Scientist: A loop tryptophan stands out at this site on the peptidase C14 caspase catalytic subunit p20 from Cyanobacteriota.

The target sequence is: MNIWQRDGKWLRTLSGHQGTVRDVSFSPDGKIIATASFDHTVKLWRISDGTLIKTINAHSAEVYSVSWSADGQMIASGSADKTVKIWRVSDGQLLKTLSGHNGDVNSVSFSPDGQTIASGSADKTIKIWRISDGLC

The starting 72-residue minibinder is: MSSSSSEAIYAFSLEPKKGGDKDPKLLVVRALPLRKPSGEEYTPDEIVDLFLKENPQYARYRVRVLAKYRPQ

In silico complex, binder last:
């Protein structure tokens, strides 16, 4: 944590990734930030003090995108390994791997109701995945 | 009510302008005002300018906004 700023103007430096951070996503309550990195991981950080909470060894290639579900219970990640993965926030466990893209997955986003994920890929397609069954 | 409506939390990517072409970018999170005195929200370029004014130690970095969290 960098504390050179005082008097209500705090600043947090989030150190620990071993590659470029390509994307970040705030939890719905604003207390946690998820970071997607070229080091193949997603990291979760507590914003109040900059503490690393968890490292998820998420993909076999660069992670390009990360999105929180609206209820804060899940994170989706998209990667150069051509997959979307869904993670439970509470323990970092993999819930699903969504395969079907033929290129890098550059973006992922949960729907507001948490029932679907949209993913965009270098294969020039957008896929909509229903979370309950993992189908597109 | 949600968090203060006068502040948002911003995540910035900081890349050194010189010397470190392979150095990792810094990731910095900071609370800054959501709105200018006029009432308009800061644009990404404007909030980067404010960030650099208040954090001059990063003057040698190229700064981008990666994300913004507005308190509900």
């Amino acid at each position: 944590m960098n504390i050179w700023q005082r008097d209500g103007k705090w600043l947090r430096t989030l150190s620990g990734h071993q590659g470029t951070v390509r994307d970040v996503s705030f939890s719905p309550d604003g207390k946690i930030i998820a970071t997607a990195s070229f080091d193949h991981t997603v990291k979760l950080w507590r914003i109040s003090d900059g503490t690393l909470i968890k490292t998820i060894n998420a993909h076999s290639a660069e992670v390009y995108s990360v999105s929180w579900s609206a209820d804060g219970q899940m994170i989706a990640s998209g990667s150069a390994d051509k997959t979307v993965k869904i993670w439970r926030v509470s323990d970092g466990q993999l819930l699903k791997t969504l395969s079907g893209h033929n290129g890098d997955v550059n973006s992922v986003s949960f729907s507001p109701d948490g029932q679907t994920i949209a993913s965009g890929s270098a294969d020039k397609t957008i896929k909509i995945w229903r979370i309950s069954d993992g189908l597109c | 009510m949600s968090s203060s409506s006068s502040e948002a939390i911003y995540a910035f990517s900081l890349e050194p302008k010189k010397g470190g072409d392979k150095d990792p970018k810094l990731l910095v999170v900071r609370a800054l005002p959501l709105r200018k005195p006029s009432g308009e929200e800061y644009t990404p370029d404007e909030i980067v300018d404010l960030f650099l004014k208040e954090n001059p130690q990063y003057a040698r970095y190229r700064v981008r906004v990666l994300a913004k969290y507005r308190p509900q």

How do they meet?

Colleague: The structures are predictions, and every binding outcome is inferred from them rather than measured. The binder's second strand pairs with the backbone of target Arg12 and Leu14, while its side chains and those of the other strands gather around target Trp10, Leu14 and Phe26.

Scientist: What does arginine in place of the binder's Ser13 do?

Colleague: The modelled interaction gets stronger. Serine has no steady partner, whereas arginine reaches from the first strand to lie against target Thr20 and hydrogen-bond to the Val21 backbone. Its length probably bridges the gap. This mutant becomes the parent sequence, the basis for comparison.

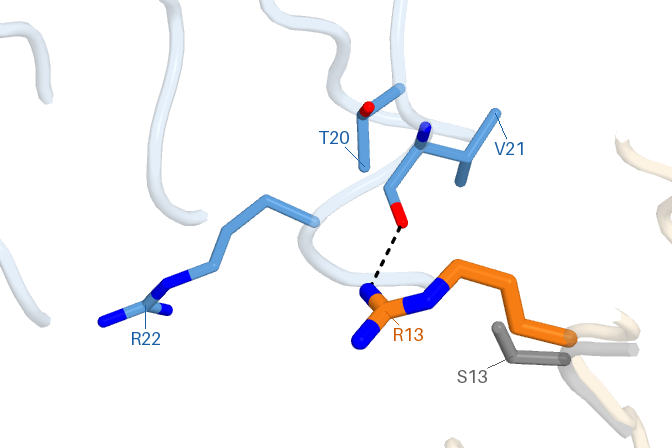
Arginine (orange) in place of Ser13 (gray), with target Thr20, Val21 and Arg22 (blue). Each close-up shows one of several predicted models, with close polar atoms joined by dashes; the description keeps to bonds found in a majority of the models.

Scientist: And arginine in place of Glu7, with tyrosine in place of Lys25?

Colleague: Together they are expected to hurt badly, so neither stays. Position 7, on the first strand, only grazes the target either way. In the loop, tyrosine loses lysine's hydrogen bond to target Thr20, and binder Ala11 also leaves target Phe26. Neither swap can be blamed alone.

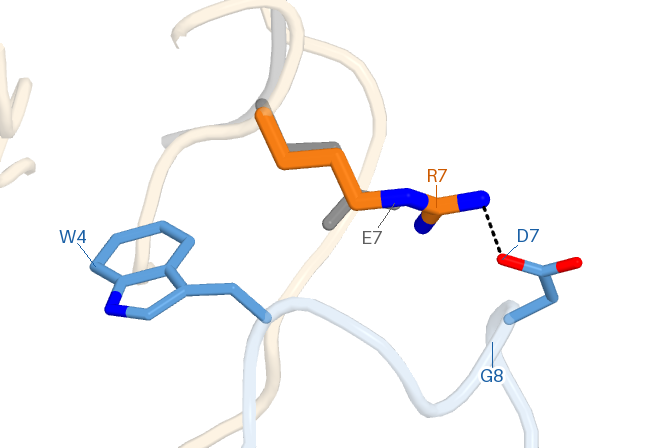
Arginine in place of Glu7, with target Trp4, Asp7 and Gly8.

Scientist: What about just leucine in place of Glu7?

Colleague: The modelled interaction gets much weaker, and the mutant cannot be placed reliably. Glutamate merely brushes target Gly8, so its contacts don't explain this.

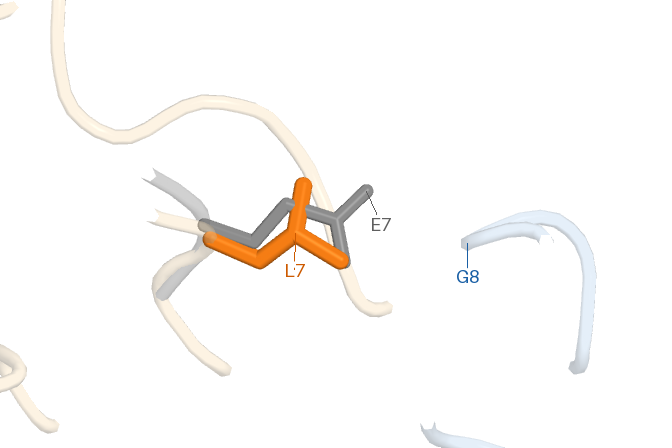
Leucine in place of Glu7, overlaid on the parent's pose, with target Gly8.

Scientist: Arginine in place of Phe51?

Colleague: That is expected to hurt greatly, leaving the binding pose uncertain. Phe51, on the second helix, hardly reaches target Leu11. Perhaps its ring supports the binder's own fold, where a charge would fit poorly.

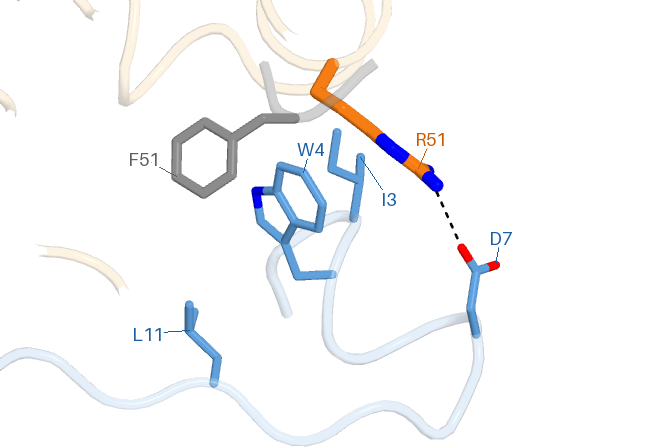
Arginine in place of Phe51, with target Ile3, Trp4, Asp7 and Leu11.

Scientist: How does glycine in place of Arg30 fare?

Colleague: The modelled interaction holds about level. This second-strand position gives up packing against target Lys9 and Leu11 and a hydrogen bond to the Trp10 backbone. Possibly in compensation, binder Ala31 pairs with that backbone and binder Pro33 meets target Lys9. The parent sequence keeps arginine.

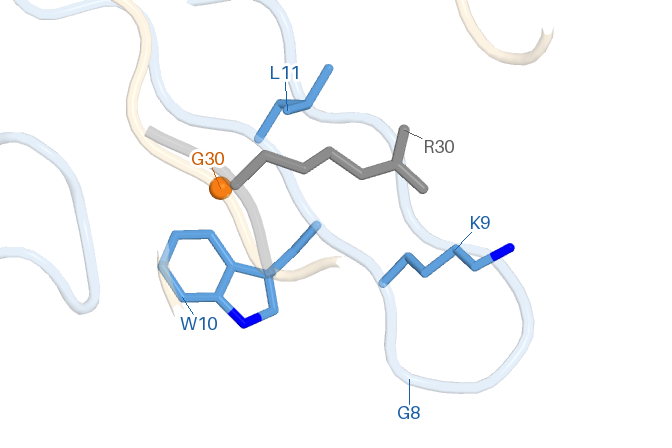
Glycine in place of Arg30, with target Gly8, Lys9, Trp10 and Leu11.

Scientist: And leucine in place of Val29?

Colleague: It is expected to help. Leucine keeps valine's backbone pairing with target Arg12 and its contacts with Trp10 and Leu14, and adds target Ile33 and Ile47. The extra carbon seems to fill this hydrophobic patch better. Binder Ala31 also gains a backbone hydrogen bond with target Trp10. The swap joins the parent sequence.

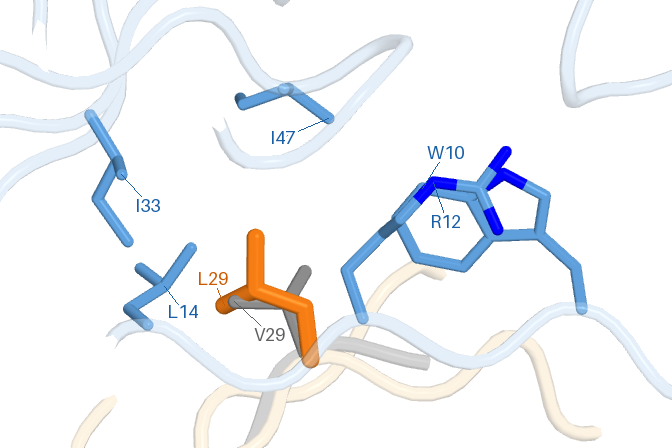
Leucine in place of Val29, with target Trp10, Arg12, Leu14, Ile33 and Ile47.

Scientist: What about aspartate in place of Glu7?

Colleague: Little change is predicted, and glutamate stays. It skims target Trp4 and Gly8, while aspartate has no lasting contact. Given leucine's result here, negative charge may matter more than touch.

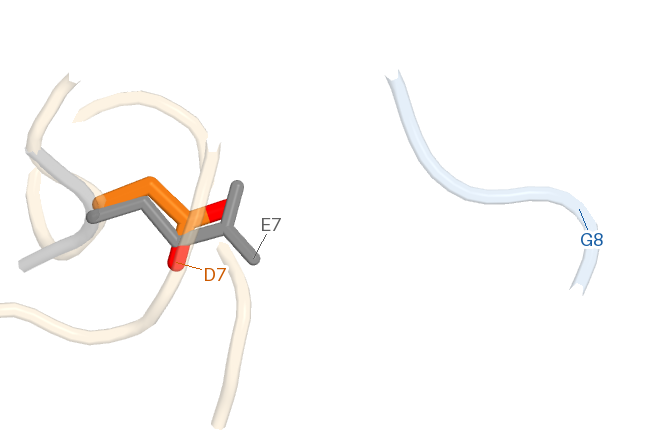
Aspartate in place of Glu7, with target Gly8.

Scientist: Lysine in place of Arg30?

Colleague: The modelled interaction is much the same, so arginine remains. Lysine, also long and positive, loses target Lys9 but still rests on Leu11 and hydrogen-bonds to the Gly8 backbone.

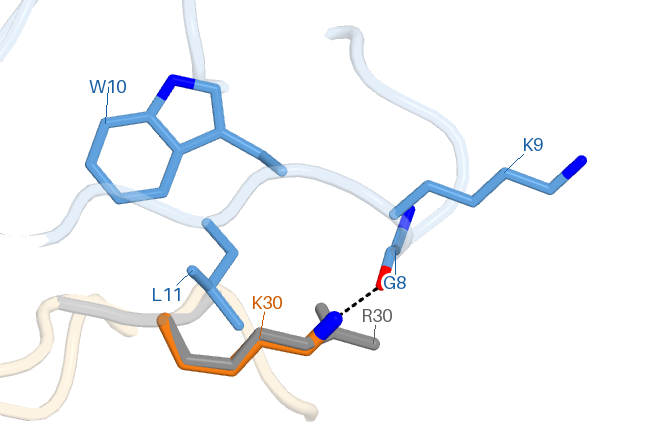
Lysine in place of Arg30, with target Gly8, Lys9, Trp10 and Leu11.

Scientist: And leucine in place of Met1?

Colleague: It is expected neither to help nor to hurt, and isn't kept. At this end of the binder, neither residue steadily engages the target.

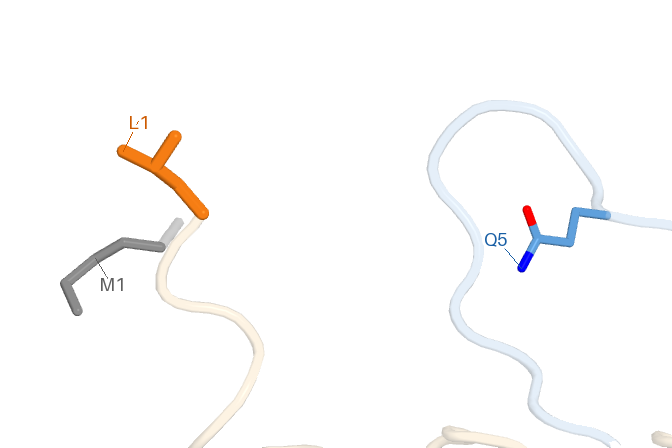
Leucine in place of Met1, with target Gln5.

Scientist: What happens with glutamate in place of Ser3 and tryptophan in place of Leu29?

Colleague: The modelled interaction gets far weaker. Position 3, in the first helix, has no steady contact either way. Tryptophan reaches target Trp45 and Gly50 and bonds to the Ile47 backbone, but abandons Trp10. Binder Arg13 also slips off target Thr20, and binder Leu27 off target Thr35. The ring may be too bulky, though the paired swap leaves that uncertain.

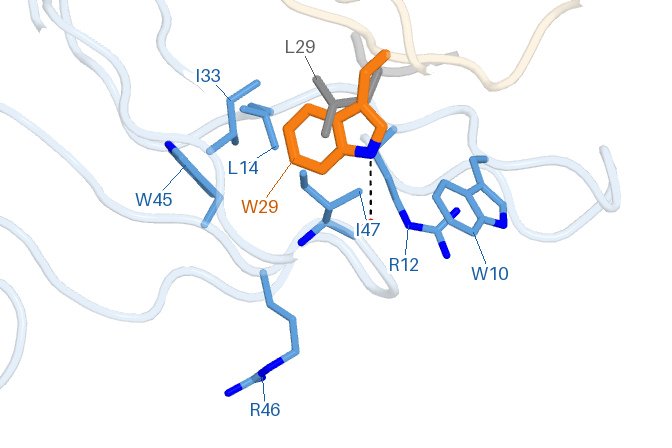
Tryptophan in place of Leu29, with target Trp10, Leu14, Ile33, Trp45 and Ile47.

Scientist: How about glycine in place of both Pro24 and Ala67?

Colleague: This mutant's modelled interaction gets stronger, and both swaps enter the parent sequence. Where proline has no stable contact, Gly24 forms backbone hydrogen bonds with target Thr20 and Val21. Binder Lys25 trades its bond to target Thr20 for packing along His17, Gln18 and Gly19. On the third strand, Gly67 largely loses alanine's contact with target Phe26. Glycine's flexibility and free backbone NH plausibly let the loop settle, but neither swap is isolated.

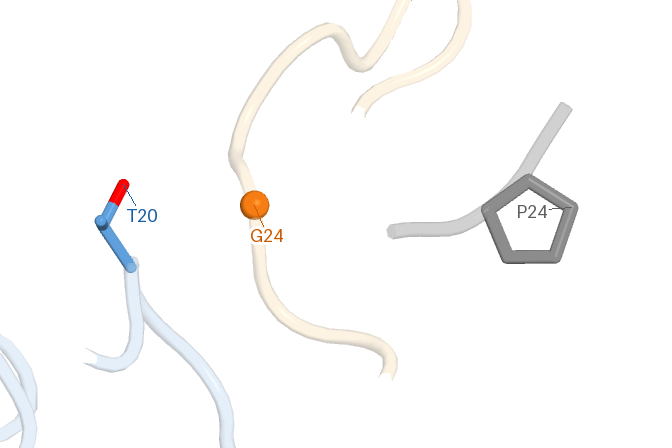
Glycine in place of Pro24, with the earlier binder overlaid on the new pose and target Thr20 shown.

Scientist: Aspartate in place of Leu27?

Colleague: It is expected to hurt severely, and no dependable pose emerges. Leucine, on the second strand, pairs with the backbone of target Leu14 and nestles among Leu14, Val21 and Thr35. Burying a charge in such nonpolar surroundings is probably costly.

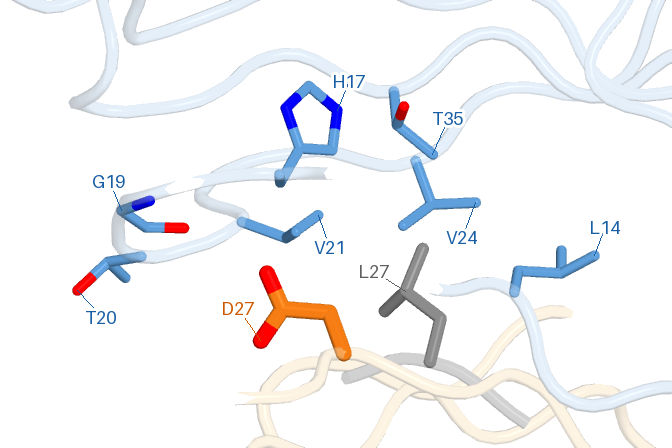
Aspartate in place of Leu27, with target Leu14, Val21, Val24 and Thr35.

Scientist: And tryptophan in place of Glu7?

Colleague: The modelled interaction gets much weaker, with no trustworthy placement. In this parent sequence, glutamate lies against target Trp4. That hardly explains so large a loss, but a preference for an acidic residue fits every mutant here.

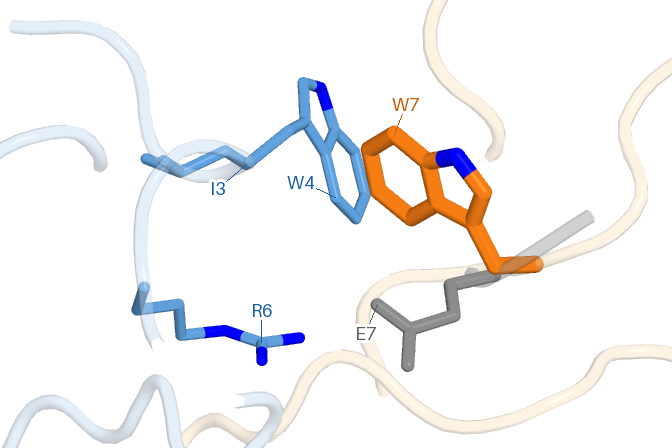
Tryptophan in place of Glu7, overlaid on the parent's pose, with target Ile3, Trp4 and Arg6.

Scientist: What does leucine in place of Tyr69 do?

Colleague: The prediction barely moves, and tyrosine stays. On the third strand, leucine still touches target Phe26 and Gly30, but loses Pro28, Asp29 and tyrosine's hydrogen bonds to the target backbone. Those bonds appear dispensable.

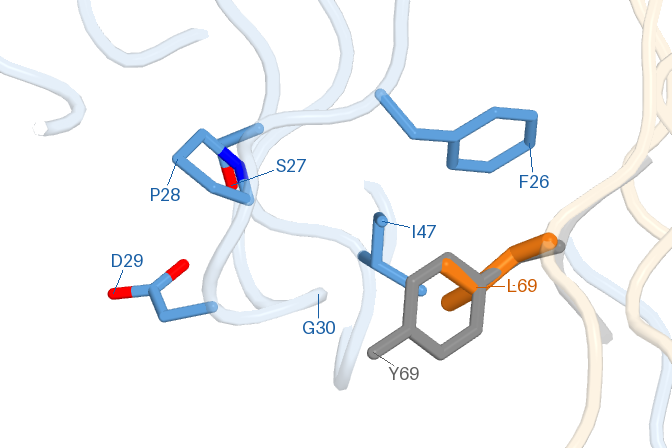
Leucine in place of Tyr69, with target Phe26, Pro28, Asp29 and Gly30.

Scientist: Aspartate in place of Arg13?

Colleague: That swap is expected to hurt. Aspartate only grazes target Val21, losing arginine's hydrogen bond there and its packing on Thr20. Binder Gly24 loses its bonds to both as well. A short acid presumably lacks the reach and hydrogen-bond donors this spot favors.

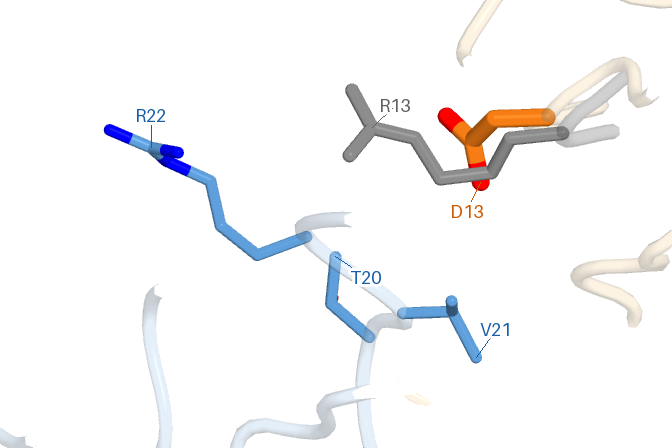
Aspartate in place of Arg13, with target Thr20, Val21 and Arg22.

Scientist: And tyrosine in place of Ala11?

Colleague: The modelled interaction gets weaker. This first-strand position keeps target Phe26 and adds Val24, but binder Ile9 loses target Phe26, and binder Leu27 shifts from target Val21 and Thr35 to Val24. The large ring seems to displace its neighbors.

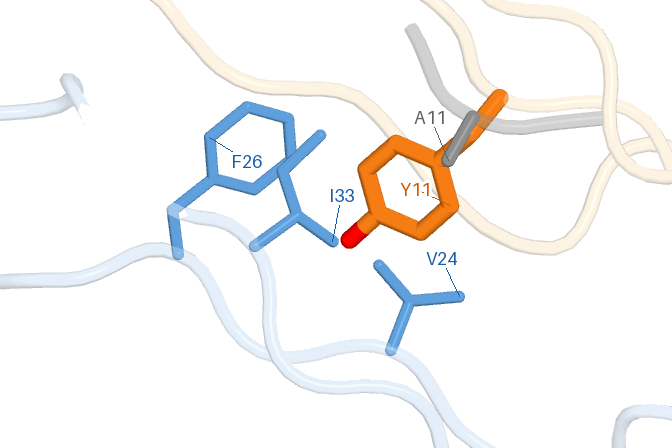
Tyrosine in place of Ala11, with target Val24, Phe26 and Ile33.

Scientist: How about arginine in place of Tyr69?

Colleague: It is expected to make little difference, and isn't adopted. Arginine lets go of target Pro28 and Asp29 but retains Phe26, Gly30 and the hydrogen bond to the Gly30 backbone. Its long carbon chain may stand in for the ring, much as leucine does.

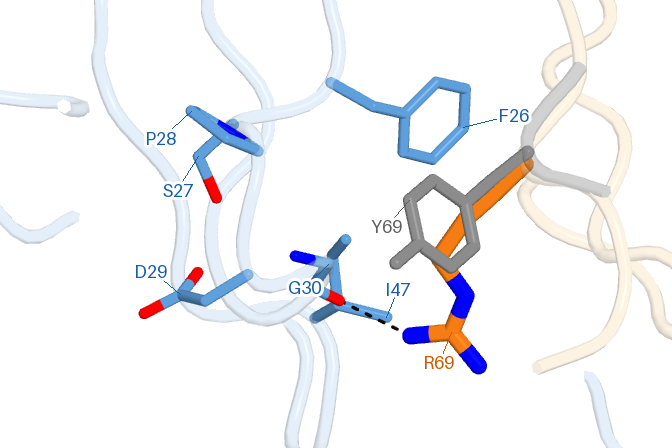
Arginine in place of Tyr69, with target Phe26, Pro28, Asp29 and Gly30.

Scientist: Which design comes out best overall?

Colleague: The one carrying Arg13, Gly24, Leu29 and Gly67. Its interface is confidently predicted, and its modelled interaction is far stronger than the starting design's.

Its sequence is: MSSSSSEAIYAFRLEPKKGGDKDGKLLVLRALPLRKPSGEEYTPDEIVDLFLKENPQYARYRVRVLGKYRPQ

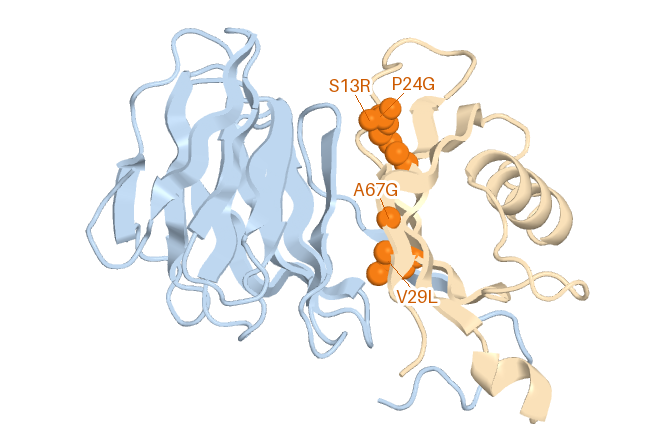
The final complex, with the target pale blue, the binder pale orange and side chains that differ from the start as orange spheres.

Scientist: So what does this target want from a binder?

Colleague: The predictions favor a strand paired with the backbone of target Trp10, Arg12 and Leu14, carrying medium-sized hydrophobic side chains: binder Leu27 against target Leu14, Val21 and Thr35, and binder Leu29 against target Trp10, Ile33 and Ile47. Near target Thr20 and Val21, they favor a long hydrogen-bond donor at binder position 13, and probably glycine at 24, though its effect is inseparable from that of Gly67.

Elsewhere on the binder, they favor an acid at 7, a small residue at 11 and keeping Phe51. Positions 1, 30 and 69 are tolerant, although every residue tried at 69 still touches target Phe26. They argue against aspartate at 13 or 27, arginine at 51, hydrophobic residues at 7, and big rings at 11 and probably 29.